Nanobody variants against the chaperone TorD

A helix-borne glutamate, charged among largely nonpolar neighbours, marks this site on the molecular chaperone TorD from Eggerthellaceae. Every structure and binding effect here comes from a predictive model's assessment of the interface, not from measurement.

Target: MESKMTAERWMHRASAFELLSLAFLLPSRSLAEAVATGEYAEAAGEAFGLAAPGDERVTTAATHLAAAADGDAEATLHALRREHTRLFVGEKEPPLTPYAGVWRAQQQGQRGLLFVSETSLAIERFMTRCGVAKDLDAGQTNDPVDHIGTMAEFLQFLCLVRAEAVRAPAGAAIGTDDFDTFLAEYFAPYATWLASELGAQTRSDFFKGAALLLAVAAERF

Starting nanobody: EVQLVESGGGLVQPGGSLRLSCAASGFKSPNPSMSWVRQAPGKGLEWIGRIGLTGLKDYNPSLKSLVTISRDNSKNTLYLQMNSLRAEDTATYYCATGTGLFFSDDYFDYWGQGTTVTVSS

Folding the sequences together gives this model.
């Protein structure tokens, strides 16, 4: 399909990436409350259903996410953080690296956590050209820019610029192809791998749902 | 051009409730992420909370039990419900929106002019 997307469709993708960012960054209290009440499941079903119409994985994900809704936000927060830590932090290295650069190095026979790579530097340069820079002094996350949650936030930003819902930063050079380029080069290959492995390894209904949604974004957006 | 206009402020007795509105215009699409911020006389800005495009909310922990943020995307309108108001809640209330970038200090590119709430017996 070679048609231009409408602003509305860009906004649906922006909503989907908001939910993915929340799911893959360190689980917040706000996320846990939304999961426990079923609000996250409802938002995900709507956003992904509109962003990727007809994909049955969205319905399956919503079922898993709804199964995680137990009304106990404190228990939910502890469970989400425990599983996140088990999968993405680990003791010496995580079972699943949350960093695209580490993943790509592993595909090339290299090993290491938090290693500065050509991929990590390329992503940082891409984001900087688009007017997005890491700002450690502002109390922002200290995660490297190639963290899956951070890349989801950046893709949300590109969607919002395409929708004309936000103004591009002064001096930024954002082209109409930048979403597709970043998605295809840095996000989708890694996110497809992560979605598959997460779905196989997680013990959490929430992360089973999140894995399906990640696959939908990687393959359908 | 983006425009944010707050309304619903006024005088209210302690213990009362008030609902503020913020009408957004000048976007081709609904505002992505919107926040409420307040400034008491002679004080700094205090962030109240935000609501994302999906309706998910994040609140200042000290105010969480006193306020509820909502939005109506069809009207492109943000709401702030405040209950059990106290004299210290007297302030000018602003809605604000921005890019939502984690990497920048400029979270709010657009601000309304504000609406004044006075809590007085």
């Amino acid at each position: 399909m070679e048609s231009k997307m409408t602003a509305e469709r860009w906004m649906h993708r922006a909503s989907a990436f908001e939910l993915l960012s929340l799911a893959f960054l360190l689980p917040s209290r706000s996320l846990a409350e939304a999961v426990a009440t079923g609000e996250y499941a409802e938002a995900a079903g709507e956003a992904f259903g509109l962003a990727a119409p007809g994909d049955e994985r969205v319905t399956t994900a919503a079922t898993h996410l709804a199964a995680a809704a137990d009304g106990d936000a404190e228990a939910t927060l502890h469970a989400l953080r425990r599983e996140h830590t088990r999968l993405f932090v680990g003791e010496k290295e995580p079972p699943l690296t949350p960093y695209a650069g580490v993943w790509r190095a592993q595909q090339q026979g290299q090993r290491g956590l938090l290693f500065v790579s050509e991929t990590s530097l390329a992503i940082e340069r891409f984001m900087t050209r688009c007017g997005v820079a890491k700002d450690l002094d502002a109390g922002q996350t200290n995660d490297p820019v190639d963290h899956i949650g951070t890349m989801a936030e950046f893709l949300q930003f590109l969607c919002l610029v395409r929708a004309e819902a936000v103004r591009a930063p002064a001096g930024a050079a954002i082209g109409t192809d930048d979403f597709d380029t970043f998605l295809a080069e840095y996000f989708a290959p890694y996110a497809t791998w992560l979605a598959s492995e997460l779905g196989a390894q997680t013990r959490s209904d929430f992360f089973k749902g999140a894995a399906l949604l990640l696959a939908v974004a990687a393959e359908r957006f | 051009e983006v425009q944010l206009v707050e309304s619903g402020g006024g005088l209210v007795q302690p213990g009362g409730s008030l609902r503020l509105s913020c009408a957004a215009s000048g976007f081709k699409s609904p505002n992505p992420s919107m926040s409420w911020v307040r400034q008491a006389p002679g004080k700094g800005l205090e962030w109240i909370g935000r609501i994302g495009l999906t309706g998910l909310k994040d609140y200042n922990p000290s105010l969480k039990s006193l306020v509820t943020i909502s939005r109506d995307n069809s009207k492109n309108t943000l709401y702030l419900q405040m209950n059990s108001l106290r004299a210290e809640d007297t302030a000018t209330y602003y809605c604000a929106t921005g890019t939502g970038l984690f990497f920048s200090d400029d979270y709010f590119d657009y601000w309304g002019q504000g609406t004044t709430v006075t809590v007085s017996s």

Numbering runs sequentially along each chain, without an antibody scheme. Each candidate mutates the reference, the best nanobody so far.

Q: Binder Ser29 in CDR1 contacts target Met11 and Ala163, while Leu53 in CDR2 meets target Met11, Ala14, Ser15 and that glutamate, Glu18. What do Ser29Phe and Leu53His do?

A: Computed binding goes down. The model cannot place this candidate reliably, but the rings may fit poorly.

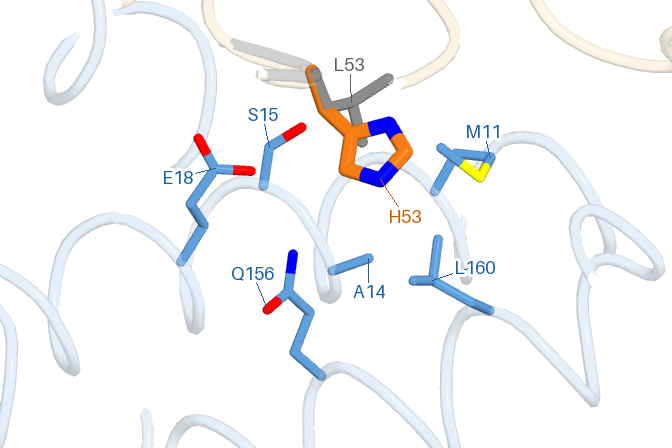
Leu53His is shown by target Met11, Ala14 and Glu18, with the old side chain gray, the new orange and the target blue. The close-ups each come from a single predicted structure, whose polar contacts are dashed; the discussion ignores those that don't recur across predictions.

Q: Binder Phe27 grazes target Ala165, and Leu56 nestles among target Leu19, Ala34, Glu39 and Tyr40. How do Phe27His and Leu56Tyr fare?

A: They come out far behind in the prediction. No dependable pose emerges, though tyrosine may overfill the leucine's space.

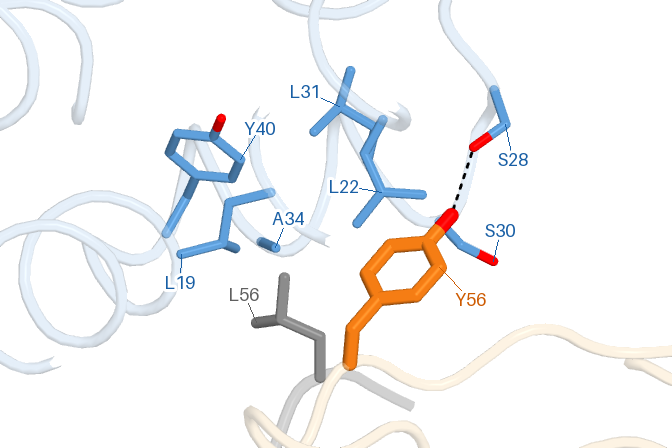
Leu56Tyr is shown with target Leu19, Ala34 and Tyr40.

Q: Binder Leu53 hydrogen-bonds through its backbone to target Glu18, and Asp105 in CDR3 lies near target Asp135. What about Leu53Glu with Asp105Lys?

A: The pair is predicted to diminish binding. The pose is uncertain, so repulsion between the glutamates is only a possibility.

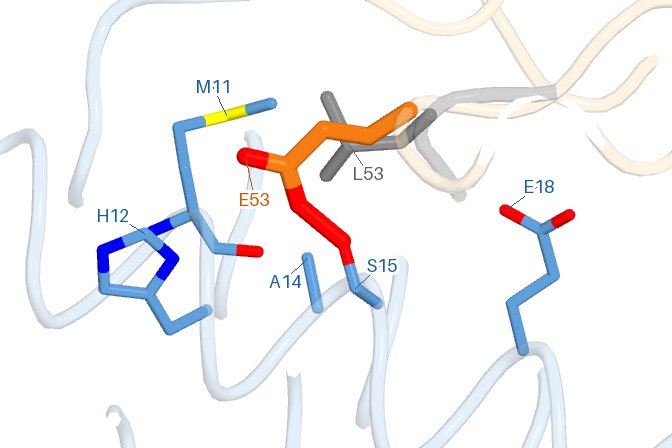
Leu53Glu is shown with target Met11, Ser15 and Glu18.

Q: Both CDR2 leucines rest against target helices. What follows from Leu53Val and Leu56Asp?

A: This candidate is inferior by the score. Its placement is unresolved, but a shorter side chain and a charged one plausibly sacrifice hydrophobic contact.

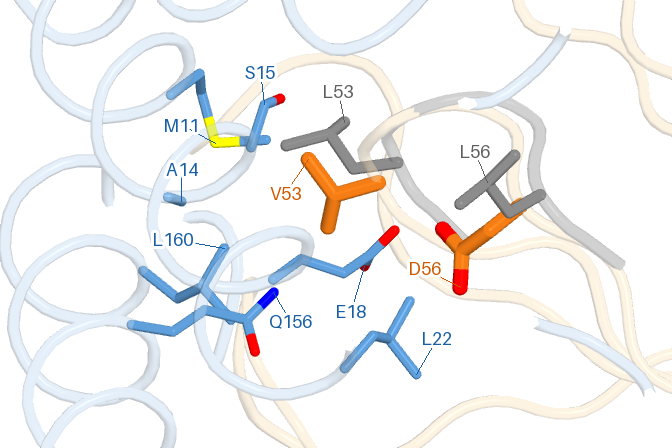
Leu53Val and Leu56Asp are laid onto the reference pose near target Ser15, Glu18 and Leu22.

Q: Binder Asp105 sits near the like charge of target Asp135, while Asp106 has no steady partner. What do Asp105Gly and Asp106Tyr do?

A: The modelled interface improves, making this the reference. The pose shifts: Gly105 skims target Asp135, Tyr106 remains unengaged, and binder Tyr107 reaches target Val166 and Arg167, while some CDR1 contacts disappear. Relief of charge repulsion may contribute.

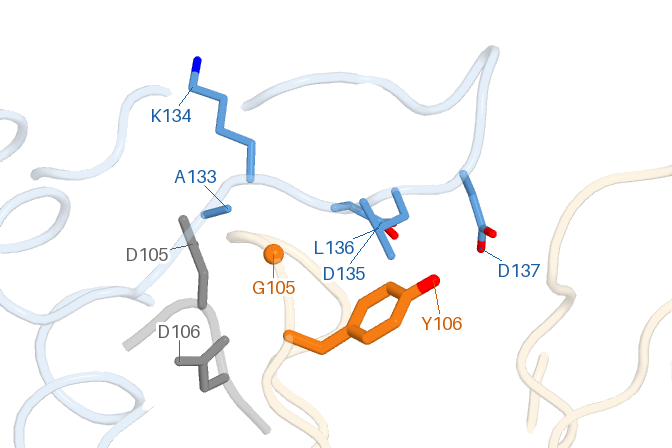
Asp105Gly and Asp106Tyr appear near target Lys134 and Asp135, with the old binder laid onto the new pose.

Q: Neither Pro30 nor Asn31 in CDR1 touches the target consistently. How do Pro30Gly and Asn31Thr fare?

A: They are predicted to boost binding greatly, and both join the reference. Each only brushes target Met11, but binder Phe27, Lys28 and Ser29 settle against target Ala165, Glu164 and Ala7, respectively. A freer backbone may let the loop seat better.

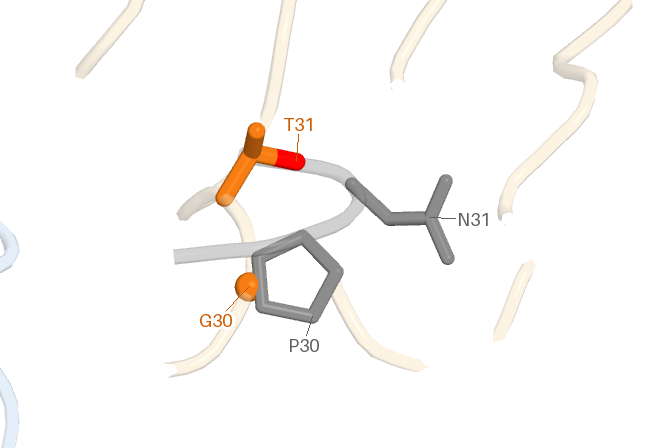
Pro30Gly and Asn31Thr are shown with no target residue close enough to draw.

Q: In CDR3, Ser104 lightly meets the target loop around Lys134, and Asp109 makes a salt bridge and hydrogen bonds with target Arg167. What about Ser104Gly with Asp109Leu?

A: Computed binding goes down sharply. Gly104 grazes target Gln140, and Leu109 lies against target Val166, Arg167 and Pro169 without the polar bonds. Nonpolar contact seems a poor substitute for the charge pair.

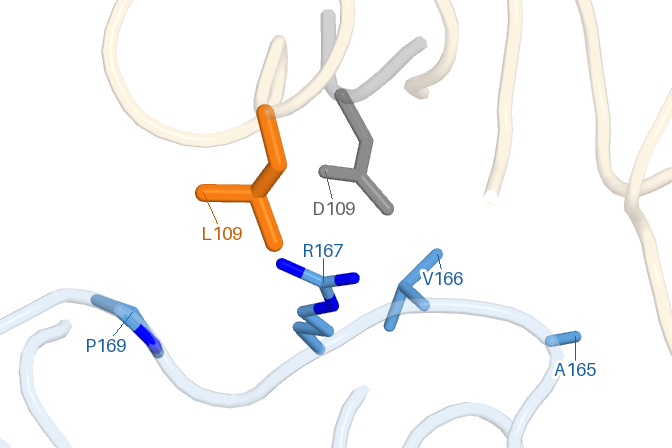
Asp109Leu is shown with target Val166, Arg167 and Pro169.

Q: Binder Lys28 forms a salt bridge with target Glu164 and a hydrogen bond with target Ser3, while Tyr59 in CDR2 lacks a steady partner. What do Lys28His and Tyr59Ile do?

A: The modelled interface deteriorates markedly. His28 scarcely reaches target Glu164, and Ile59 brushes target Ser30. Histidine, shorter and mostly neutral, probably cannot sustain lysine's bonds.

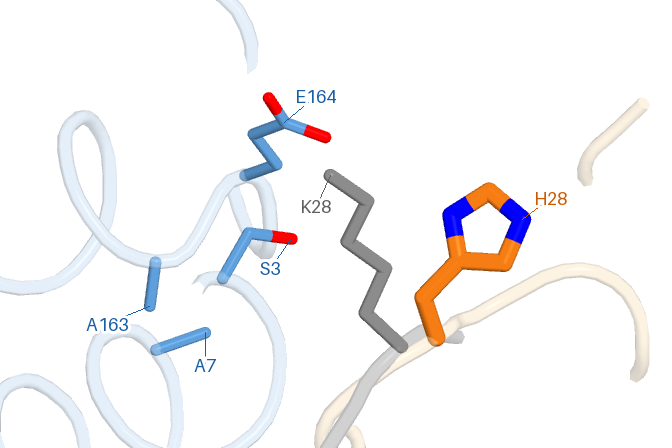
Lys28His is shown with target Ser3 and Glu164.

Q: In CDR3, Leu101 leans on target Glu153, and Phe103 on target Met127, Val132 and Thr150. How do Leu101Ser and Phe103Asp fare?

A: They are far inferior by the score. Ser101 hydrogen-bonds to target Glu153, but binder Phe102 loses its own bond there, and Asp103 merely skims target Ala133 and Lys134. Lost hydrophobic burial is the likely cost.

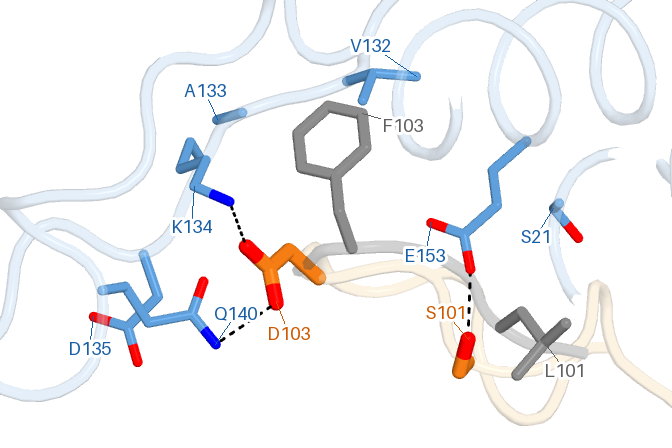
Leu101Ser and Phe103Asp are shown with target Val132, Lys134 and Glu153.

Q: Binder Ser29 rests against target Ala7 and Glu8, and Asp58 in CDR2 hydrogen-bonds to target Ser30. What follows from Ser29Asp and Asp58His?

A: The prediction puts this candidate far behind. It docks differently, with Asp29 at target Ser28, Arg29 and Ser30, and His58 on target Phe157. An acid beside target Glu8 may disfavour the earlier pose.

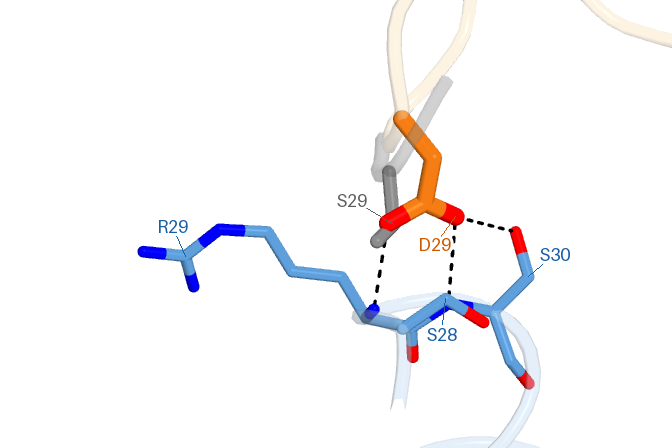
Ser29Asp appears by target Ser28, Arg29 and Ser30, with the old binder laid onto the new pose.

Q: Thr54 in CDR2 contacts target Ser15 and Leu19 and bonds to target Glu18 through backbone and side chain, while binder Ser104 grazes target Asp135. What about Thr54His with Ser104Lys?

A: They are predicted to diminish binding. Lys104 presses on target Asp135, and His54 keeps a side-chain bond to target Glu18 but loses the backbone one. Binder Phe102 and Tyr107 also lose hydrogen bonds, suggesting that added bulk disturbs the fit.

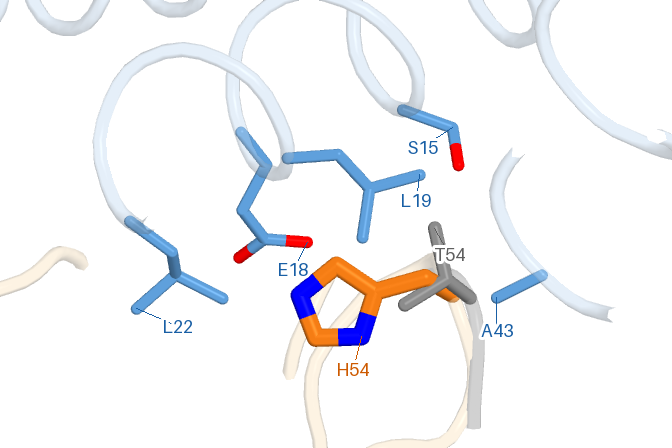
Thr54His is shown with target Glu18, Leu19 and Leu22.

Q: In CDR3, Gly98 brushes target Val166, and Tyr110 lies against target Arg167 and hydrogen-bonds to it. What do Gly98Arg and Tyr110His do?

A: Computed binding goes down steeply. Arg98 finds no steady partner, and His110 hardly reaches target Arg167. The smaller, polar ring may cover that arginine poorly.

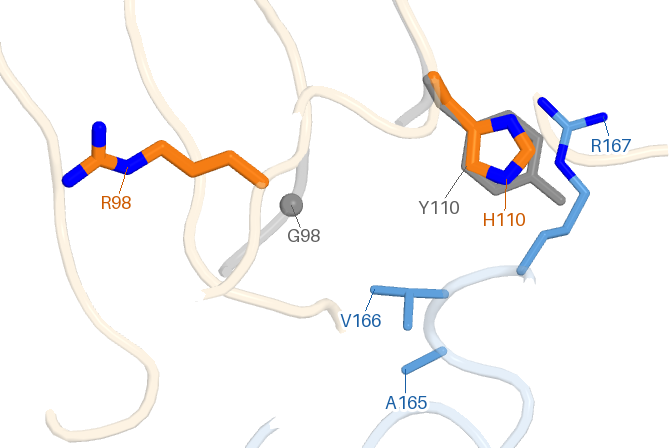
Gly98Arg and Tyr110His are shown with target Val166 and Arg167.

Q: Given those same contacts with target Val166 and Arg167, how do Gly98Asp and Tyr110Phe fare?

A: This candidate comes out ahead in the prediction and becomes the reference. Asp98 only grazes target Val166, while Phe110 stays against target Arg167, so the ring seems to matter more than the hydroxyl. Binder Ser33 gains a hydrogen bond to target Glu18, but the local contacts do not explain the improvement.

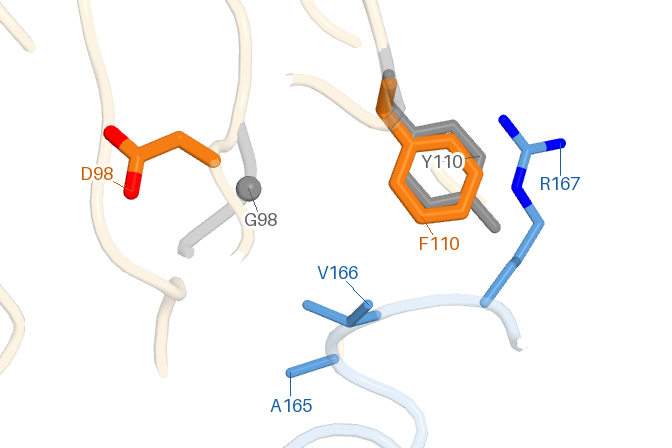
Gly98Asp and Tyr110Phe are shown with target Val166 and Arg167.

Q: Binder Leu53 now contacts target Ala14, Ser15, Glu18, Gln156 and Leu160, and Phe103 sits among target Met127, Val132, Val145, Thr150 and Glu153. What follows from Leu53His and Phe103Tyr?

A: The modelled interface deteriorates. His53 hydrogen-bonds to target Ser15, Glu18 and Gln156 but leaves Leu160, and Tyr103 retains only target Val132. Its hydroxyl may be unwelcome in that largely nonpolar pocket.

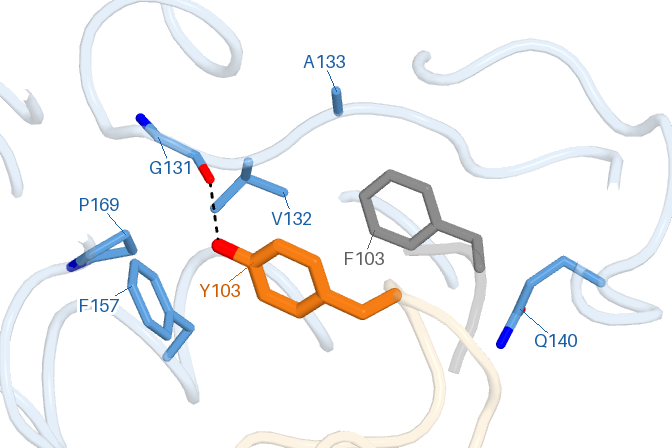
Phe103Tyr appears near target Val132 and Phe157, with the old binder laid onto the new pose.

The best design, far superior to the start by the score, carries Pro30Gly, Asn31Thr, Gly98Asp, Asp105Gly, Asp106Tyr and Tyr110Phe.

Final nanobody: EVQLVESGGGLVQPGGSLRLSCAASGFKSGTPSMSWVRQAPGKGLEWIGRIGLTGLKDYNPSLKSLVTISRDNSKNTLYLQMNSLRAEDTATYYCATDTGLFFSGYYFDFWGQGTTVTVSS

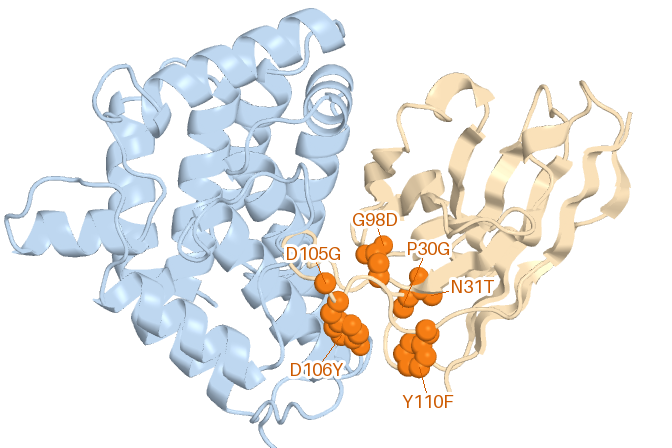
The final complex shows the target pale blue, the binder pale orange and the mutated side chains as orange spheres.

Because mutations come in pairs, individual preferences are inferences. Along the target's helices, the predictions favor leucines at binder positions 53 and 56, with a compact Thr54 bonding to target Glu18. In CDR3 they favor hydrophobic Leu101 and Phe103 around target Val132, and phenylalanine at 110 against target Arg167. They also favor salt bridges from binder Lys28 to target Glu164 and from binder Asp109 to target Arg167, supported by the binder's Gly30 with Thr31 and Gly105 with Tyr106. They argue against breaking those bridges, enlarging the CDR2 contact residues, putting polar groups on the hydrophobic anchors, or placing acids beside target Glu8, Glu18 or Asp135.